# Tuning a minibinder against a PadR-like regulator

Target, a PadR-like family transcriptional regulator from Halorubraceae: MSTSSMENVEEYVDLSGFQRDILWTIFHADDAVHGLAIKEALEENGYQTVHHGRLYSNLDDLVDAGLVEKGTRDGRTNEYTLTDTATTVLADRQSWERGEI

Starting minibinder, 82 residues: QYLDLERLPSGRLRAVLTPGHLSDEIRRIPRYRRKKAVFVLESGRAVKVIADPSYSYEEIIEIAKRALRERGLNVERVIVLQ

Folding the sequences together gives this model.
């Protein structure tokens, strides 16, 4: 069983598949990522075309949900990273999906 | 053995563990070969540690817990991502 709170697990499960795939893309990047890099990674991993508006609308929804943080290094281009909540939930989820918990 | 802490644009910390003082060399290692763990702090914060594959997970946990404790960050639990 995951050690994340049940409320956080339920929030993750209620996300769309696209929103979950965005979170996993950011999780595996090992660094803050620009939206273009997220788009490209999704397209490399099974998505046909990820439209700009769909991606940024869903990123904003994830920011509003407290799962993604938006920042900038140069004051011009947004970069995205996971919140502490999302990081912990995804780390526990990966263990559960691998049968480790 | 050096834990390099990098501040991300969000203000969150990312930690890299490499031999010597060459934290940028982690980028030369394919992501699937890097060892990774999430350190959940007593405060509720989370620090993802990315390490060179030459470290064992036992070494990663020991080194990272010590380095974090020296910075006043106490680890509640560790989630190994392998």
């Amino acid at each position: 069983m995951s050690t994340s709170s049940m409320e956080n697990v339920e929030e993750y499960v209620d996300l769309s598949g696209f929103q979950r795939d965005i979170l996993w893309t950011i999780f595996h990047a090992d660094d803050a990522v620009h939206g273009l890099a997220i788009k490209e990674a999704l397209e490399e991993n099974g998505y046909q075309t990820v439209h700009h508006g769909r991606l940024y609308s869903n990123l904003d929804d994830l920011v509003d949900a407290g799962l993604v943080e938006k920042g900038t290094r140069d004051g011009r281009t947004n970069e995205y990273t996971l919140t502490d909540t999302a990081t912990t939930v995804l780390a526990d989820r990966q263990s559960w999906e691998r049968g480790e918990i | 053995q050096y834990l390099d802490l990098e501040r991300l644009p969000s203000g969150r910390l990312r930690a890299v563990l490499t031999p010597g003082h060459l934290s940028d060399e982690i980028r030369r290692i394919p992501r699937y070969r890097r060892k990774k763990a999430v350190f959940v702090l007593e405060s509720g914060r989370a620090v993802k540690v990315i390490a060179d594959p030459s470290y064992s997970y036992e070494e990663i946990i020991e080194i990272a817990k010590r380095a974090l404790r020296e910075r006043g960050l106490n680890v509640e639990r560790v989630i190994v991502l392998q």

The site on the target combined a helical face, carrying F27, D84, T87, A91 and D92, with an acidic loop at D30 and D31 and a stretch of strand and loop from E69 to R73. The starting binder laid V38, A46, I79 and L81 against the helical face and set P9 beside target G71, T72 and R73. Its basic residues met the target's acids: R34, K36 and K48 paired with target D30, R12 and R45 with target D84, and R77 with target D92.

All structures and binding outcomes here were computed, and none was measured.

## 1. L81Y

Predicted binding verdict for L81Y in the binder: much worsened. L81, in the binder's C-terminal tail, had rested against target F27 and A91. With tyrosine there, the binder could not be placed reliably on the target. A longer aromatic side chain with a polar tip may have been too much for this small hydrophobic patch. The starting sequence remained the working design.

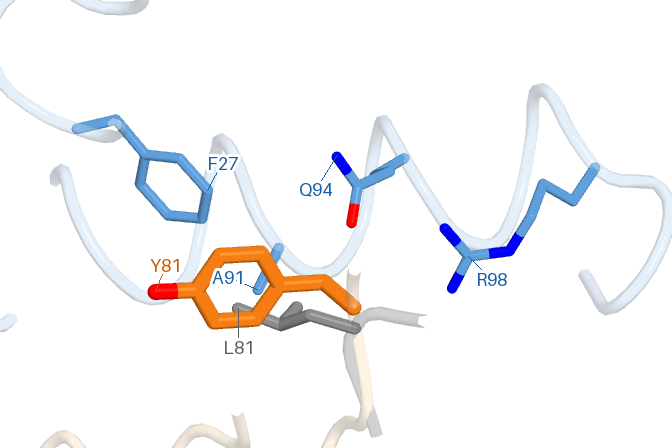
Binder L81Y with target F27, A91, Q94 and R98; in the close-ups, old side chains are gray, new ones orange and target residues blue. Dashes in these pictures mark polar contacts in a single prediction; some don't hold up in repeat predictions, and the text doesn't count them.

## 2. A46V

A46V left the binder's predicted hold on the target about as it was. Binder A46, on the fourth strand, had touched target D84 and T87 and made a backbone hydrogen bond to D84. Valine kept both neighbors but lost that bond, and binder R12 slipped away from target E69 and T83. The added nonpolar surface may have offset these losses. The swap was not kept.

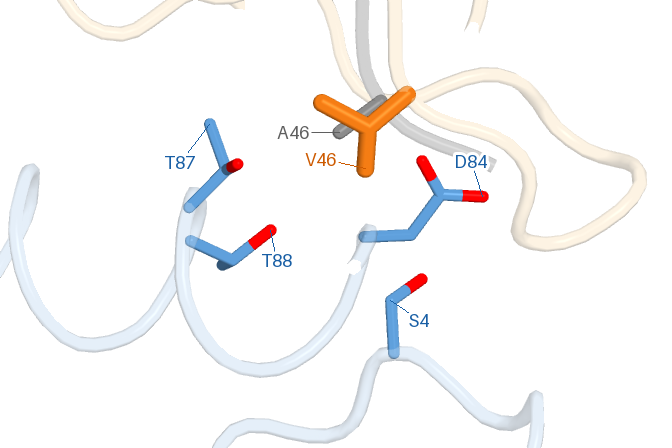
Binder A46V beside target S4, D84, T87 and T88.

## 3. E6N+K36E+R45D

Following E6N+K36E+R45D, the binder was expected to bind less tightly. N6 removed a negative charge near target D31, but E36 gave up the salt bridge to target D30, and D45 put a like charge beside target D84, the arginine's former partner. Binder I50 also lost touch with target D30. Turning bases into acids opposite an acidic surface was the likely cost, though the swaps were not separated. None was carried forward.

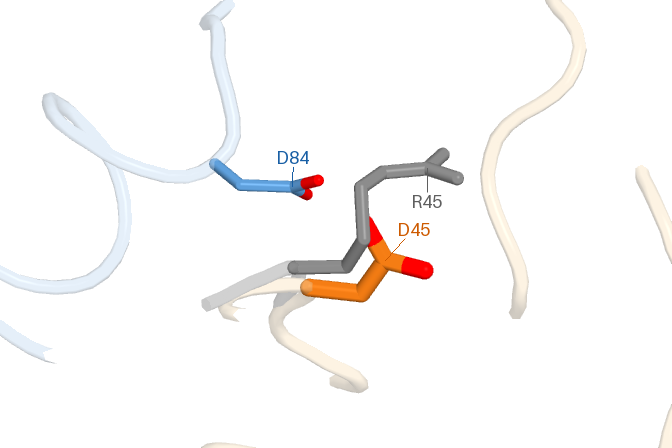
Binder R45D next to target D84.

## 4. R34E

R34E was evaluated, and the computed verdict was a loss. Binder R34 had reached from a loop to form a salt bridge with target D30. Glutamate left a negative charge near the same carboxylate, presumably exchanging attraction for repulsion. As a lone swap, this was cleaner evidence that the target's acidic loop favored a positive partner. The working design kept R34.

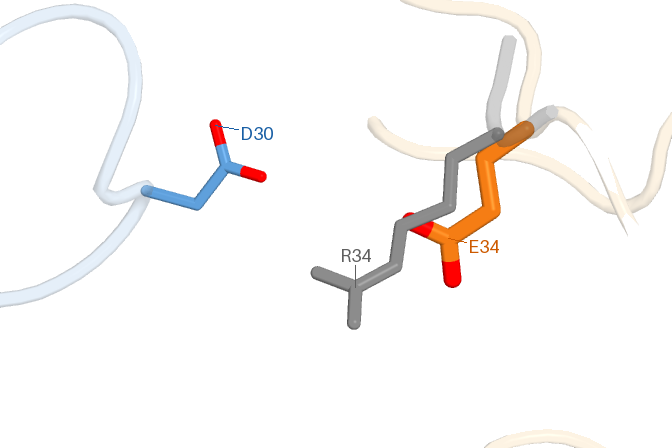
Binder R34E next to target D30.

## 5. I79M

In this model, I79M appeared to leave the binder far worse at binding. I79, on the binder's fifth strand, had sat against target A91, and the mutant gave no dependable complex. Methionine is also hydrophobic, but it is longer, more flexible and unbranched. Isoleucine's branched shape may have both supported the strand and fitted the small alanine opposite. I79 stayed.

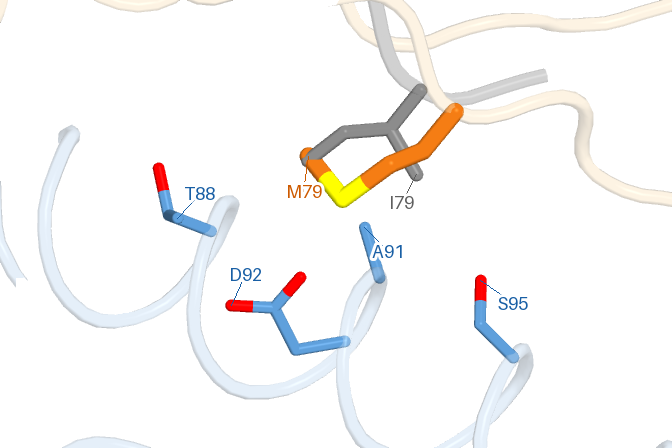
Binder I79M with target T88, A91, D92 and S95.

## 6. E6M+V38S+R45L

Once E6M+V38S+R45L was made, the predicted interaction was severely undermined, and no trustworthy binding arrangement emerged. Binder V38, on the third strand, had covered target T87 and A91, while binder R45 had paired with target D84. Serine offered less nonpolar surface, and leucine could not form a salt bridge. Either might have outweighed any relief from removing binder E6's charge, and M6 itself could not be cleared. The set was dropped.

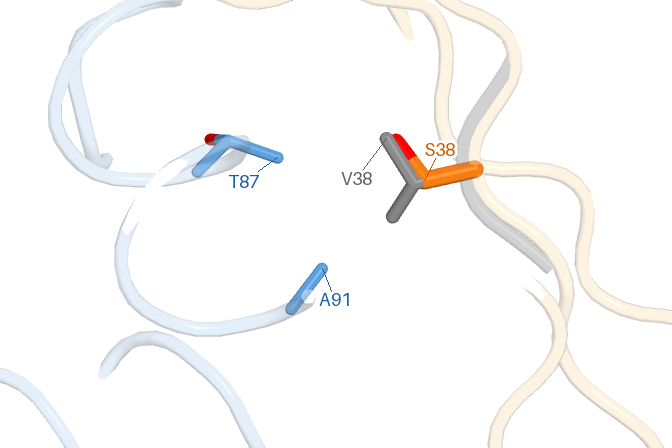
Binder V38S with target T87 and A91, the mutant overlaid on the earlier design's pose.

## 7. E6V

Predicted binding verdict for E6V in the binder: improved. E6, on the binder's first strand, had held a negative charge close to target D31. Valine made no lasting target contact, so the benefit probably came from removing repulsion.

The binder also shifted. Its Y2 and L22 came against target D30, while its P9 left target T72 and R73 and its R12 left target E69. This mutant became the working design.

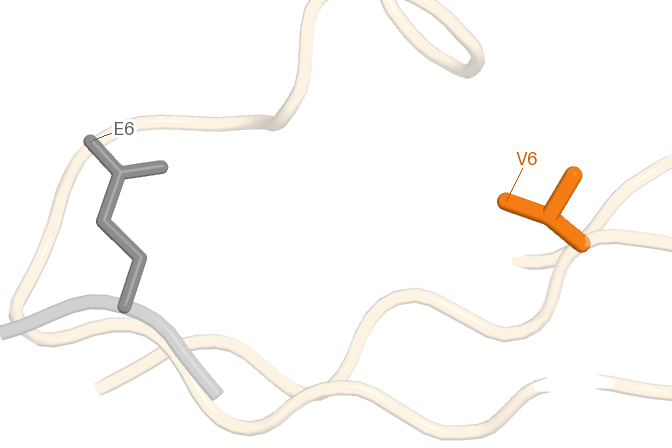
Binder E6V, the old binder overlaid on the new pose, with no target residue near enough to draw.

## 8. R27N+R77L+Q82W

R27N+R77L+Q82W left the modelled hold far looser than the working design's. Binder R27, on the first helix, had formed a salt bridge with target D31, as had binder R77 with target D92. The binder's terminal Q82 had only grazed target R98 and E100. The mutant had no reliable placement, so lost charge pairing and the bulk of tryptophan both remained possible causes. The swaps were discarded.

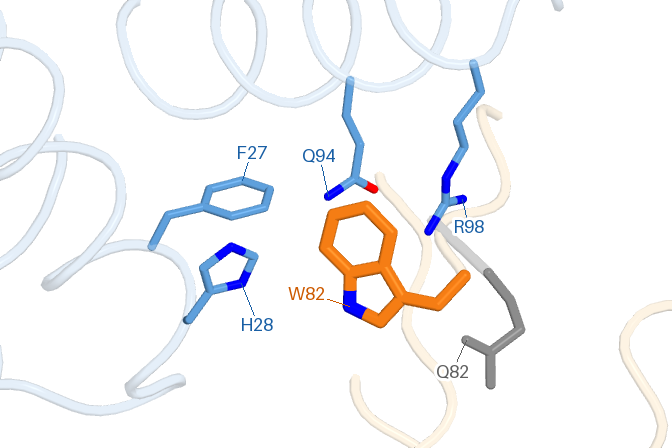
Binder Q82W with target F27, H28, Q94 and R98, the mutant overlaid on the earlier design's pose.

## 9. L22H+V38Y+V80R

Following L22H+V38Y+V80R, the binder was predicted to bind far less tightly, and its position on the target became uncertain. Binder L22 had leaned on target D30, V38 had met target T87 and A91, and V80 had brushed target R98. Tyrosine could have crowded the helical face, and arginine could have been repelled by target R98, but no swap could be blamed individually. None was kept.

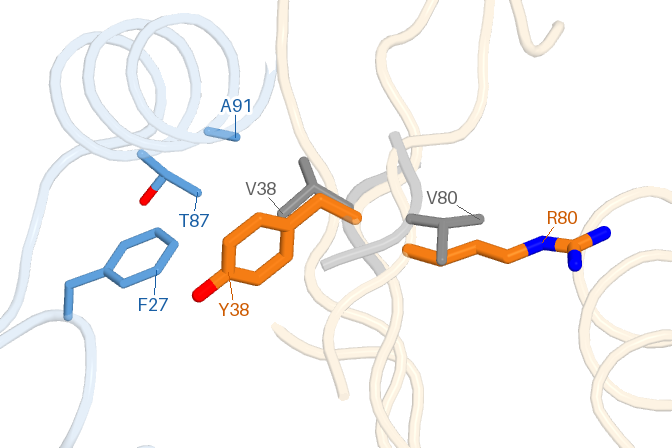
Binder V38Y+V80R with target F27, T87 and A91.

## 10. V80P

V80P was assessed, and the predicted verdict was a loss. At the end of the binder's fifth strand, valine's faint contact with target R98 gave way to proline's faint contact with target S95. Binder H21 gained a hydrogen bond to target D31. These contacts did not explain the decline, and the working design was unchanged.

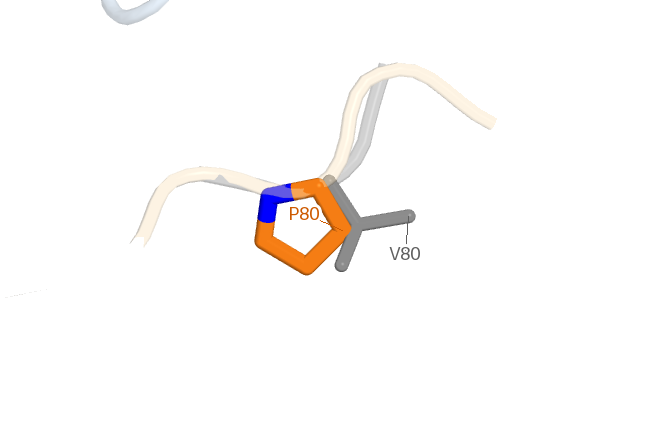
Binder V80P, with no target residue near enough to draw.

## 11. R31K+R34A+L81F

In this model, R31K+R34A+L81F appeared to make the binder much worse at binding, despite new contacts. Binder R31 had touched target A29, whereas K31 hydrogen-bonded to the backbone of target H28 and paired with target D30. Binder F81 kept leucine's neighbors, target F27 and A91, and also reached target W24 and Q94.

However, binder A34 lost the salt bridge to target D30. The pose moved as well, separating binder Y2 and L22 from target D30 and binder R27 from target D31. The missing arginine or an awkward fit of the larger ring may have outweighed the additions. The mutant was set aside.

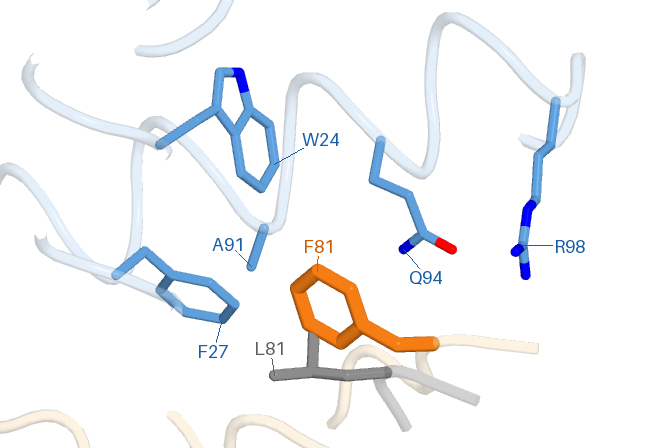
Binder L81F with target W24, F27, A91, Q94 and R98.

## 12. L3F+V16T+L22S

With L3F+V16T+L22S in place, the computed interaction was undermined. Binder positions 3 and 16, on the first and second strands, had no stable target contact before or after. Serine at loop position 22 lost leucine's contact with target D30. In the shifted pose, binder Y2, R27 and R31 also let go of that target loop, although binder R14 gained a salt bridge to target D31. The polar threonine might have disturbed the binder's own packing, but it was not tested alone. The set was not adopted.

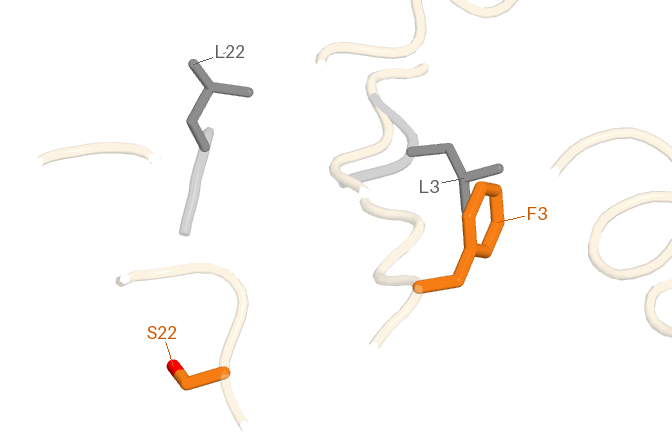
Binder L3F+L22S, the old binder overlaid on the new pose, with no target residue near enough to draw.

## 13. R12A+S43D+V80P

Predicted binding verdict for R12A+S43D+V80P in the binder: greatly improved. In the working design, R12 on the second strand no longer held any steady target contact, and the alanine replacing it settled against target T81. Neither binder D43, in a loop, nor P80 engaged the target consistently.

The binder moved, bringing its P9 onto target G71, T72 and R73, while its Y2 and L22 left target D30 and its R27 left target D31. Trimming a long, unpaired arginine plausibly allowed a closer approach to the target's strands. Still, no mutant isolated R12A, and V80P, unfavorable alone, may have acted differently in company. All three swaps entered the working design.

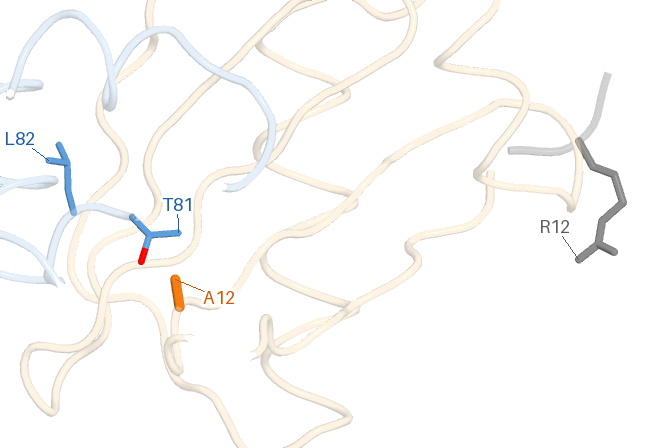
Binder R12A with target T81 and L82, the old binder overlaid on the new pose.

## 14. R34N+R45G+I79L

R34N+R45G+I79L left the predicted hold far looser, with no credible bound arrangement. Binder R34 had paired with target D30, R45 had lain against target D84, and I79 had met target A91. The mutant removed positive charge, put a flexible glycine into a strand and changed the branching at position 79. Any of these could have contributed, and none was retained.

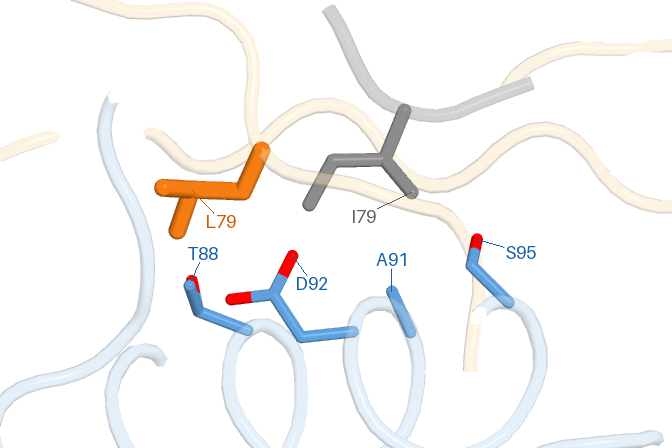
Binder I79L with target T88, A91, D92 and S95, the mutant overlaid on the earlier design's pose.

## 15. L3F+L22S+E59Q

Following L3F+L22S+E59Q, the binder was expected to bind more tightly. None of these positions contacted the target steadily before or after. Binder R14 traded a hydrogen bond to the backbone of target D30 for a salt bridge with target D31, but that bridge had also appeared in mutant 12, so it was an incomplete explanation.

This time binder L22 had no target contact to lose, and V16 was untouched. E59Q, on the binder's second helix, also removed a negative charge, which may have suited the acidic target. The three swaps were carried forward together.

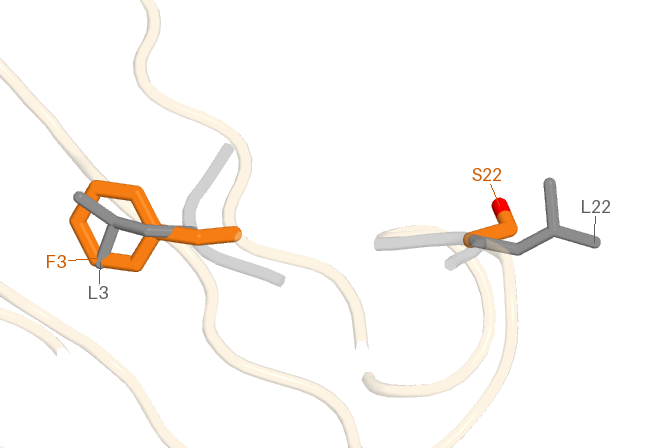
Binder L3F+L22S, with no target residue near enough to draw.

## 16. K48S

K48S was evaluated, and the modelled verdict was a loss. From the fourth strand, binder K48 had hydrogen-bonded to the backbone of target F27 and A29. Serine, apparently too short to span that gap, only skimmed target T87. Binder K36 picked up contact with target F27, including a backbone hydrogen bond, and binder R14 switched from target D31 back to D30. The rearrangement evidently did not compensate, and K48 stayed.

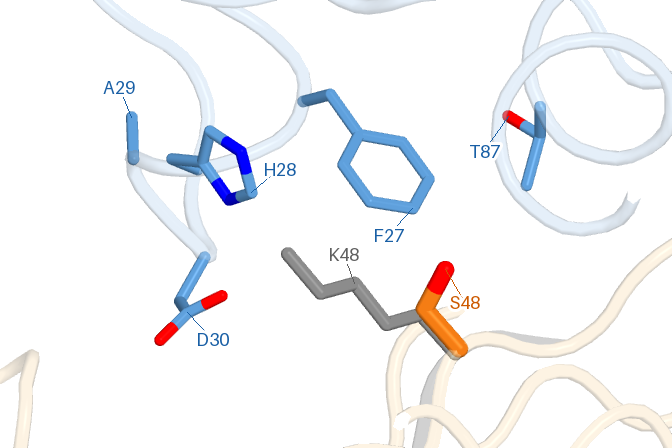
Binder K48S with target F27, H28, A29, D30 and T87.

## 17. R77K

In this model, R77K appeared to leave the binder worse at binding. At this fifth-strand position, both arginine and lysine formed a salt bridge with target D92, so the contacts did not account for the difference. Arginine's longer reach and broader charged group may have paired better with the carboxylate. R77 was retained.

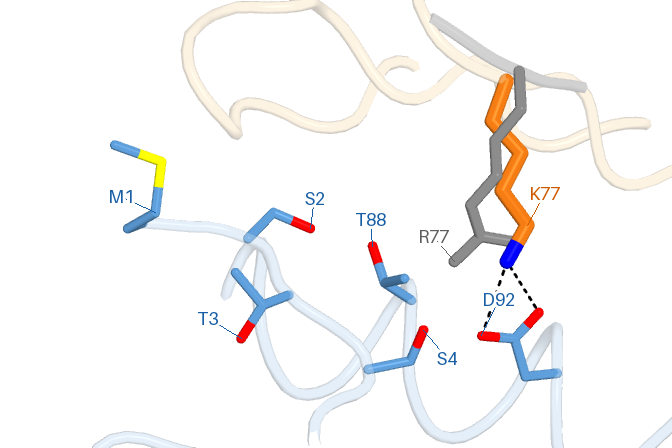
Binder R77K with target T88, D92 and the N-terminal stretch M1 to S4.

## The resulting design

The best design was mutant 15, predicted to bind far better than the start. It carried L3F+E6V+R12A+L22S+S43D+E59Q+V80P.

Final sequence: QYFDLVRLPSGALRAVLTPGHSSDEIRRIPRYRRKKAVFVLEDGRAVKVIADPSYSYEQIIEIAKRALRERGLNVERVIPLQ

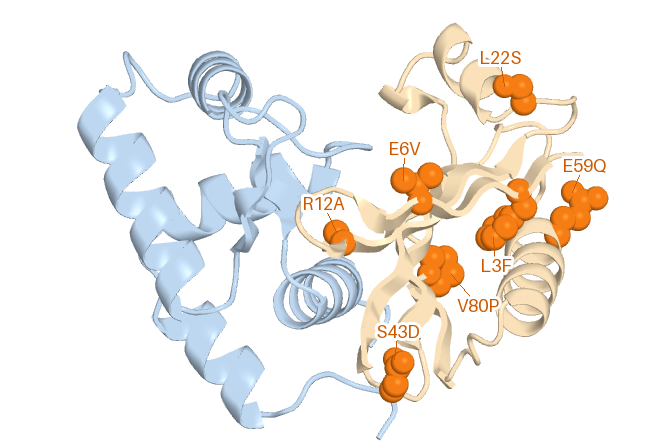
The whole final complex, with the target pale blue, the binder pale orange and side chains that differ from the start as orange spheres.

## What this target wanted from a binder

The predictions favored compact aliphatic side chains against target F27, T87 and A91, supplied by binder V38, A46, I79 and L81. Position 46 tolerated valine, but every mutant altering 38, 79 or 81 fared far worse, including the lone swaps I79M and L81Y. Along the target's strands, the favored pose used small residues, binder P9, S10 and A12.

Around these, the predictions favored long basic side chains: binder R34 and K36 at target D30, R14 at target D31, R45 beside target D84, and K48 reaching the backbone of target F27 and A29. Opposite target D92, binder position 77 did better as arginine than as lysine.

The models argued against acids facing target D30, D31 or D84, against shortening basic residues that already had partners, and against aromatic bulk on the helical face, even where it added contacts.